Target: a bacterial ABM domain-containing protein.

Target sequence: MFARVITVHAQPGKIDEAATVYRDSIIPAAKNQKGFKDAMLLTDPVTGKGISVTLWETEADQKASEASGYVSQQLAKIVPLLAGPPVRESFVVSAKG

Starting antibody Fv, with the heavy chain (HC) and light chain (LC) each numbered sequentially: VH: QVQLTESGPGLVAPSQSLSITCTVSGFDFSGALFHWVRQPPGKGLEWLVVIWANGSTYYNSALKSRLSISKDNSKSQVFLKMNSLQTDDTAMYYCARRLYMDYWGQGTTLTVSS VL: DIELTQSPATLSVTPGDSVSLSCRASQSEGSFFHWYQQKSHESPRLLIKYTSTLESGIPSRFSGSGSGTDFTLSINSVETEDFGMYFCQQSDFSLSTFGGGTKLEIK

Here is the predicted structure of the unmutated complex.
Amino acid sequence: MFARVITVHAQPGKIDEAATVYRDSIIPAAKNQKGFKDAMLLTDPVTGKGISVTLWETEADQKASEASGYVSQQLAKIVPLLAGPPVRESFVVSAKG
Amino acid sequence: QVQLTESGPGLVAPSQSLSITCTVSGFDFSGALFHWVRQPPGKGLEWLVVIWANGSTYYNSALKSRLSISKDNSKSQVFLKMNSLQTDDTAMYYCARRLYMDYWGQGTTLTVSS
Amino acid sequence: DIELTQSPATLSVTPGDSVSLSCRASQSEGSFFHWYQQKSHESPRLLIKYTSTLESGIPSRFSGSGSGTDFTLSINSVETEDFGMYFCQQSDFSLSTFGGGTKLEIK
Repeated sequence: MFARVITVHAQPGKIDEAATVYRDSIIPAAKNQKGFKDAMLLTDPVTGKGISVTLWETEADQKASEASGYVSQQLAKIVPLLAGPPVRESFVVSAKG
Repeated sequence: QVQLTESGPGLVAPSQSLSITCTVSGFDFSGALFHWVRQPPGKGLEWLVVIWANGSTYYNSALKSRLSISKDNSKSQVFLKMNSLQTDDTAMYYCARRLYMDYWGQGTTLTVSS
Repeated sequence: DIELTQSPATLSVTPGDSVSLSCRASQSEGSFFHWYQQKSHESPRLLIKYTSTLESGIPSRFSGSGSGTDFTLSINSVETEDFGMYFCQQSDFSLSTFGGGTKLEIK
């Protein structure tokens, strides 16, 4: 199982709006992607930092979602709320509880 | 009404430095993202640099050693500085907002000539 | 560095023709694609954002498509006001690149 981690920094006072977009639009779109397993958004309302973790069945499924433009389409939904560029990283899920 | 307006020196000698200003109105400046783009006479568009709301900057790799971008939120202004000018830096210089550049200024012409 | 190749360099057409302009990227991961029109002595004008989203105020005869590294701007029934230069832009959240442009001219 593989993870894509995306770190964002929202403009002052915009992290709750970004979280609403994640819940109402980004998560539903993710559920339609081949190999999608799970998603969570972690937020620090004091700093406006957000961390999106999405889980994928295989590395191929994760990479296909990136190559298709799906990830870029989802990030486009929140770009107006961001103070700086998002950071994307990929991981192997080595342990999960 | 969103407006971007570039201003600069017009004519500069080779080896000198360029300083041009983009003055912005009609939009929340401090939360916005801005680019500089240039166009040599009769040629295409060349992206130079972006500045994000938080001050993060990213430069065209071929020009990075000569470029500097900054901004002043209190004046709603974005600044471009370019050092070591040469004749092939002659171009129209535009500022634009957002990743998909929905508003552009009218541009300011820079001529580098002795 | 990402390179964008636009083809053809010049496209000569009669008003009423339908045309397609090509933009090919050397790399595509994490990228957005946008299309611009530039008429003589004017600033560029955004037509299409995010591959296929028509900008407000742009006529519906313009459309965008593509995926991976191959992107297309289509103009259905070219009008005389459409002649000019067309540029594609590839960007991520930090870097941007423009294609060399396609000149759409009257035949």

All structures and outcomes here are computed predictions, not measurements.

## Candidate 1

Q: Is there any binding benefit from HC G31Y+W52F with LC F32Y+Y50L?

A: None. The set is a large predicted liability. HC Y31 packs on target P12 but loses the glycine's backbone hydrogen bond to target Q11. HC F52 loses contact with target A83, as does the unchanged HC N54. LC Y32 gains a hydrogen bond to the target S72 backbone, and LC L50 still touches target A76. The loosened hold on target Q11 and A83 may explain the drop.

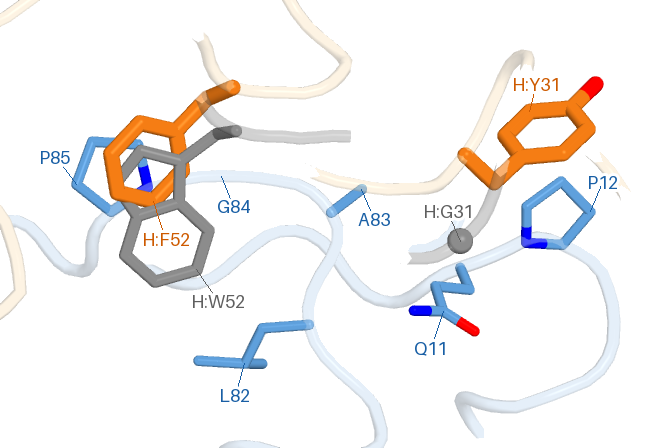
HC W52F and G31Y near target Q11, P12 and A83 to P85, with old side chains gray, new ones orange and target residues blue. Here and below, any dashes link polar atoms that lie close in one sampled model; the text counts only contacts that most of the models share.

## Candidate 2

Q: Sort HC L99F into one of three bins: stronger binder, weaker binder or no change.

A: Stronger binder, as predicted by the modelling. Both residues at this CDR-H3 position pack on target V79, in a helix. The broader ring probably covers that hydrophobic side chain more fully. The substitution is carried forward.

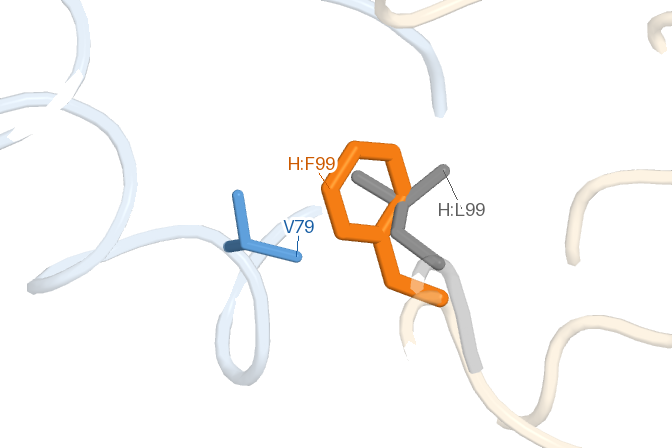
HC L99F beside target V79.

## Candidate 3

Q: I need a binder at least as good as the best design so far. Does LC G30L+S31Y+F93V clear that bar?

A: No, it is predicted to fall far short. LC L30 gains packing on target E66, V71 and R88, and LC Y31 makes a backbone hydrogen bond to target S72. In CDR-L3, however, V93 keeps target P85 and P86 while losing L75 and V79. Valine seems too short to span this hydrophobic patch, though its effect is not isolated.

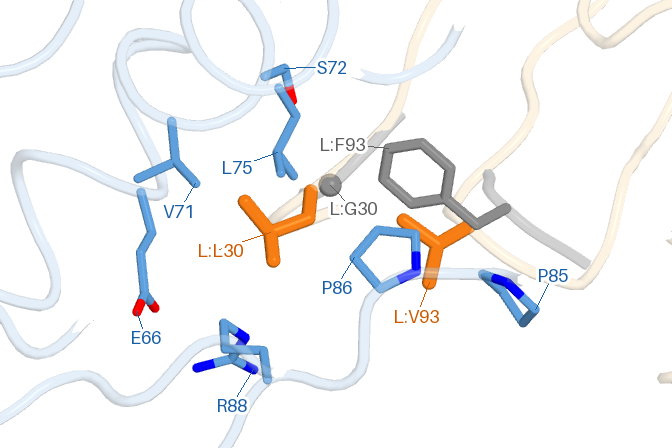
LC F93V and G30L near target E66, V71, L75, P85, P86 and R88.

## Candidate 4

Q: Does LC Y50M bring any binding benefit?

A: No predicted benefit, and no harm. Methionine packs on target A76 as tyrosine does, which suggests that this CDR-L2 contact needs neither a ring nor a hydroxyl. LC Y50 stays.

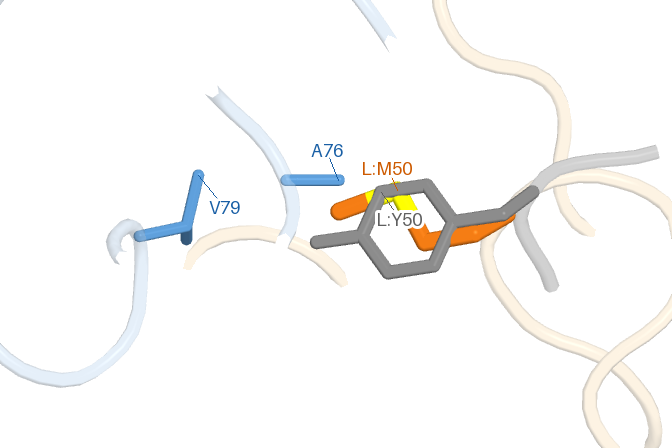
LC Y50M near target A76 and V79.

## Candidate 5

Q: Is HC A53G+N54G with LC E55H a stronger binder, a weaker binder or no change?

A: No change is predicted. The CDR-H2 glycines give up packing on target A83, which HC W52 takes up, but keep their backbone hydrogen bonds to it. This loop pairing appears to rely mainly on the main chain. LC position 55 has no steady target contact either way. The substitutions are not kept.

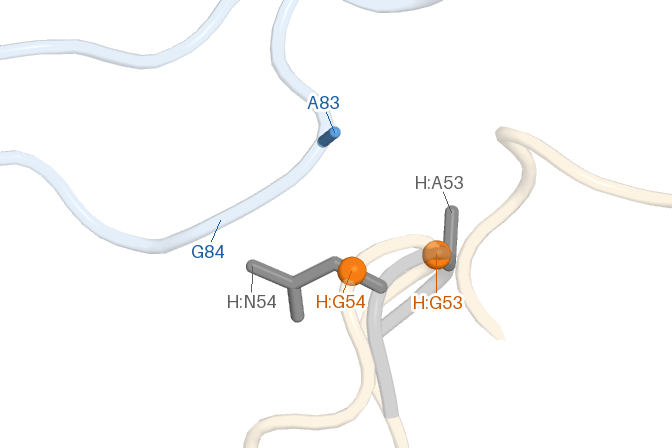
HC N54G and A53G beside target A83 and G84.

## Candidate 6

Q: Is HC G31Q+N54L with LC F32E+Y50I at least as good as the best design so far?

A: No, its predicted binding is far weaker. HC Q31 and L54 keep their backbone bonds and add packing, the former on target Q11 and P12, the latter on target H9. LC I50 still meets target A76, but LC E32 loses the ring's packing on target S72. Putting a charge against this uncharged stretch of helix is a plausible cause, though the substitutions cannot be separated.

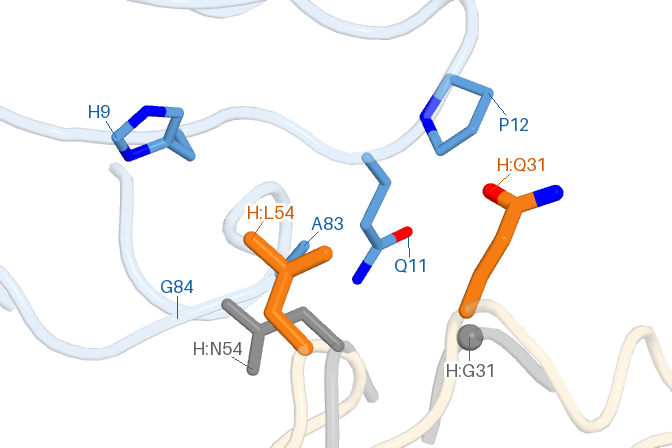
HC N54L and G31Q near target H9, Q11, P12 and A83.

## Candidate 7

Q: Is anything gained in binding from HC G31N with LC G30L+F32Y?

A: Yes, there is a predicted benefit. HC N31 keeps the backbone bond to target Q11 and also packs on it. LC L30 reaches target E66, V71 and R88, where glycine only grazes target S72. LC Y32 loses packing on target A76 but hydrogen-bonds to the target S72 backbone, presumably through its hydroxyl. Any of these may contribute, and all are carried forward. Both LC substitutions also occur in earlier, much weaker candidates, whose other changes probably account for those losses.

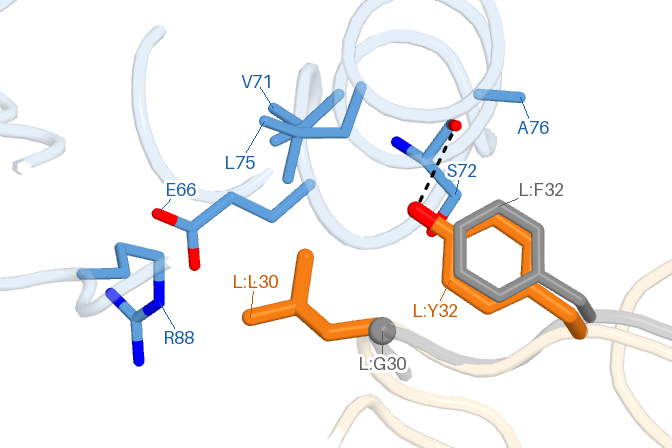
LC F32Y and G30L near target E66, V71, S72, A76 and R88.

## Candidate 8

Q: Which bin fits HC S56T+M101I with LC E55H+S91I: stronger, weaker or no change?

A: Stronger, by prediction. HC T56, with its extra methyl group, packs on target P85, which serine hardly reaches. LC F93 meanwhile loses contact with that proline. The other substituted positions have no steady target contact before or after, so any effect from them is presumably indirect. No single substitution can take the credit, and the whole set is carried forward.

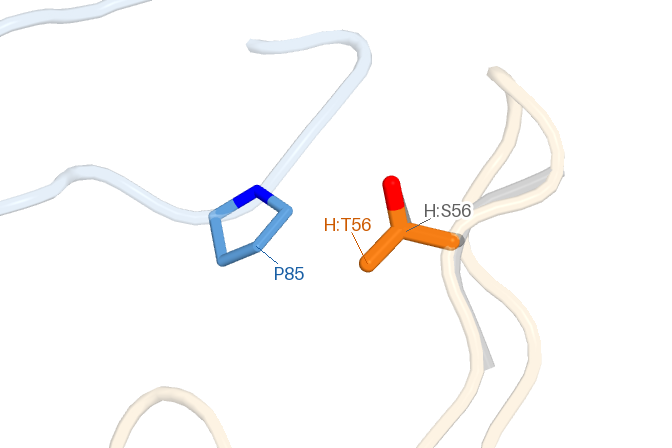
HC S56T beside target P85.

## Candidate 9

Q: Does HC N31P+F99D with LC L30F+S31G match or beat the best design so far?

A: No, it falls far short in predicted binding. HC P31, which has no backbone NH, loses the bond to target Q11. HC D99 is short and charged, and only brushes target V79. These losses probably outweigh the gains: LC F30 adds packing on target L75, LC G31 makes a backbone bond to target S72, and LC G68 makes one to target A67.

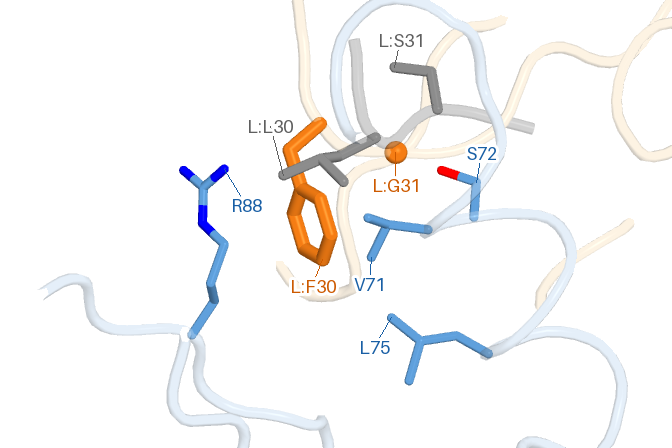
LC L30F and S31G near target V71, S72, L75 and R88.

## Candidate 10

Q: Is there any binding benefit from LC F93D?

A: None. It is a large predicted liability on its own. Phenylalanine bridges target L75, V79 and P86, whereas aspartate keeps only the proline. A new backbone bond from LC S31 to target S72 does not compensate. The likely costs are lost hydrophobic packing and a charge beside a nonpolar patch.

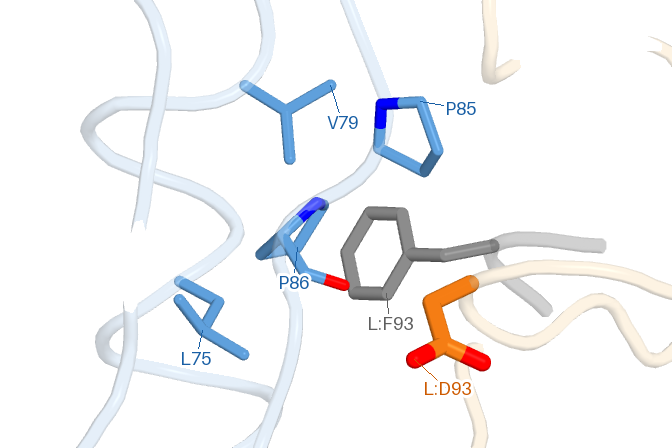
LC F93D near target L75, V79, P85 and P86.

## Candidate 11

Q: Sort HC N31T+A53E with LC S31N+Y32H: stronger binder, weaker binder or no change?

A: It is predicted to be a much weaker binder. HC T31 keeps its backbone bond to target Q11 but loses the packing. HC E53 bonds to and packs on target Q11, giving up the backbone pairing with target A83. LC N31 gains a backbone bond to target S72, while LC H32 keeps its own bond there but loses target A76. The disturbed pairing and reduced packing may both matter.

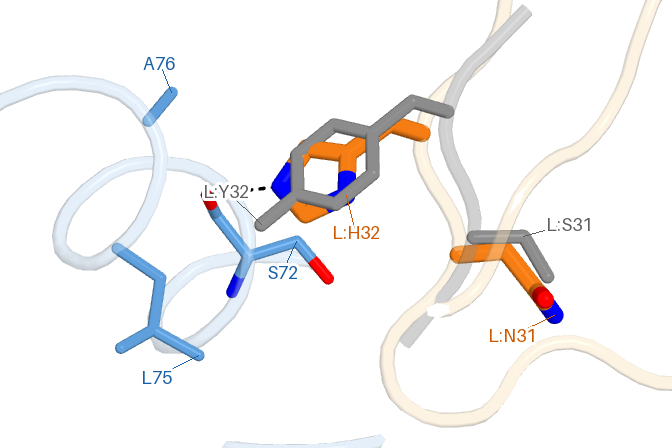
LC Y32H and S31N near target S72, L75 and A76.

## Candidate 12

Q: With the best design so far as the bar, does HC F99Y with LC E29G+L30G clear it?

A: No, it is predicted to fall short. HC Y99 still packs on target V79, but the CDR-L1 glycines remove the packing of LC E29 on target A67 and of LC L30 on target V71 and R88. That lost coverage is the likeliest cause, although the added hydroxyl could also play a part.

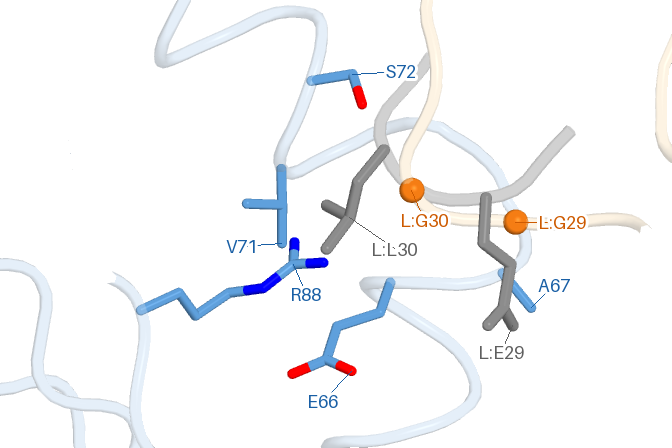
LC L30G and E29G near target A67, V71, S72 and R88.

## Candidate 13

Q: Does binding benefit from HC N31G with LC S31G+Y50F+F93Y?

A: No, the set is a predicted liability. HC G31 keeps the backbone bond to target Q11 without packing on it. LC G31 loses a marginal contact with target S72, and LC F50 retains target A76. LC Y93 gains target P85 but loses V79, perhaps because its hydroxyl shifts the ring. Lost packing on target Q11 or V79 could explain the decline.

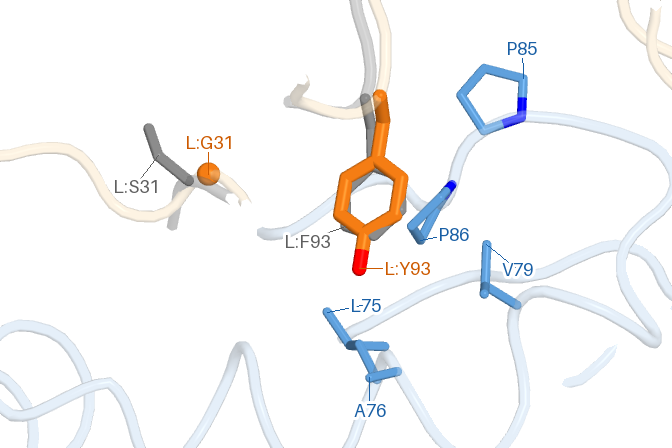
LC F93Y and S31G near target L75, V79, P85 and P86.

## Candidate 14

Q: Where does HC Y58F with LC L30Y+F93W belong: stronger, weaker or no change?

A: No change in predicted binding. HC F58 packs on target P85 as tyrosine does. LC Y30 keeps the leucine's contacts, adds packing on target E66 and hydrogen-bonds to target E66 and R88. LC W93 holds target L75, V79 and P86 and adds L82 and P85. The contacts do not explain why these additions bring no gain. The set is not kept.

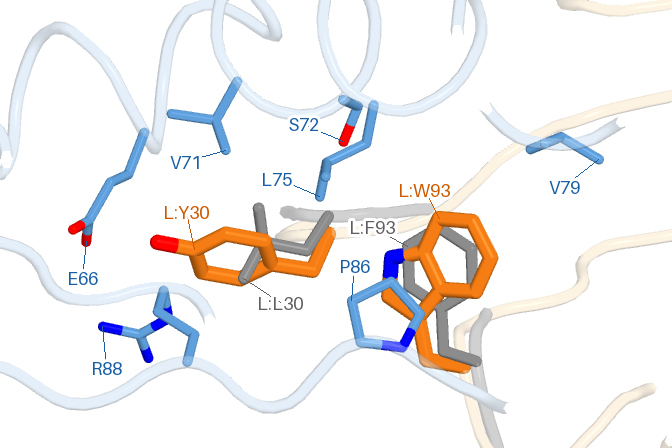
LC F93W and L30Y near target E66, V71, L75, V79, P86 and R88.

## Candidate 15

Q: I need at least a match for the best design so far. Does HC A53E deliver that?

A: No, its predicted binding falls short. Glutamate keeps both the backbone bond and the packing that alanine makes with target A83, so the contacts do not explain the loss. Its size or charge may suit this close loop pairing poorly, which could also contribute in candidate 11.

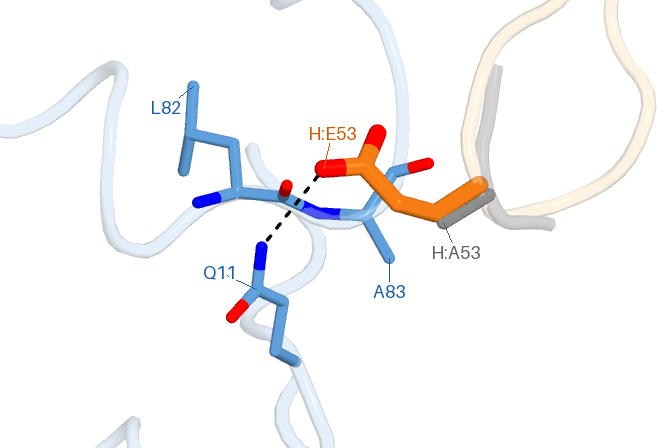
HC A53E near target Q11, L82 and A83.

## What the target wants

The best design overall is candidate 8, which carries HC G31N+S56T+L99F+M101I and LC G30L+F32Y+E55H+S91I. It is predicted to bind far better than the starting design, with a confidently modelled interface.

Final sequence: VH: QVQLTESGPGLVAPSQSLSITCTVSGFDFSNALFHWVRQPPGKGLEWLVVIWANGTTYYNSALKSRLSISKDNSKSQVFLKMNSLQTDDTAMYYCARRFYIDYWGQGTTLTVSS VL: DIELTQSPATLSVTPGDSVSLSCRASQSELSYFHWYQQKSHESPRLLIKYTSTLHSGIPSRFSGSGSGTDFTLSINSVETEDFGMYFCQQIDFSLSTFGGGTKLEIK

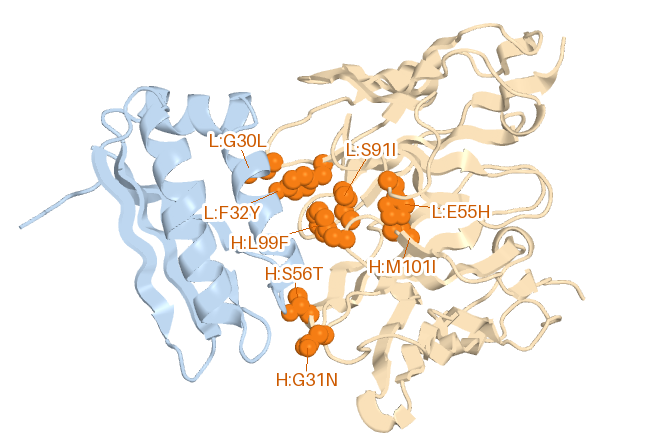
The whole final complex, with the target pale blue, the binder pale orange and side chains that differ from the start as orange spheres.

The predictions favor hydrophobic rings over target L75, V79 and P86. The clearest evidence is for phenylalanine at HC 99 and LC 93, and tryptophan at LC 93 appears tolerated. Along the rest of the helical surface, they favor a bulky side chain at LC 30 against target V71 and R88, and tyrosine at LC 32 bonding to target S72, although both are tested only in combinations. LC 50, on target A76, accepts methionine as well as tyrosine.

At the target's loops, the predictions favor intact backbone bonds from HC 31 to target Q11 and from HC 53 and 54 to target A83. Asparagine at HC 31 and a small residue at HC 53 fit this arrangement, while HC W52, T56 and Y58 cover target P85.

They disfavor aspartate at LC 93 and glutamate at HC 53, each of which weakens predicted binding alone. With less certainty, they also argue against acidic residues at HC 99 or LC 32, proline at HC 31, valine at LC 93, and glycines at LC 29 and 30 together.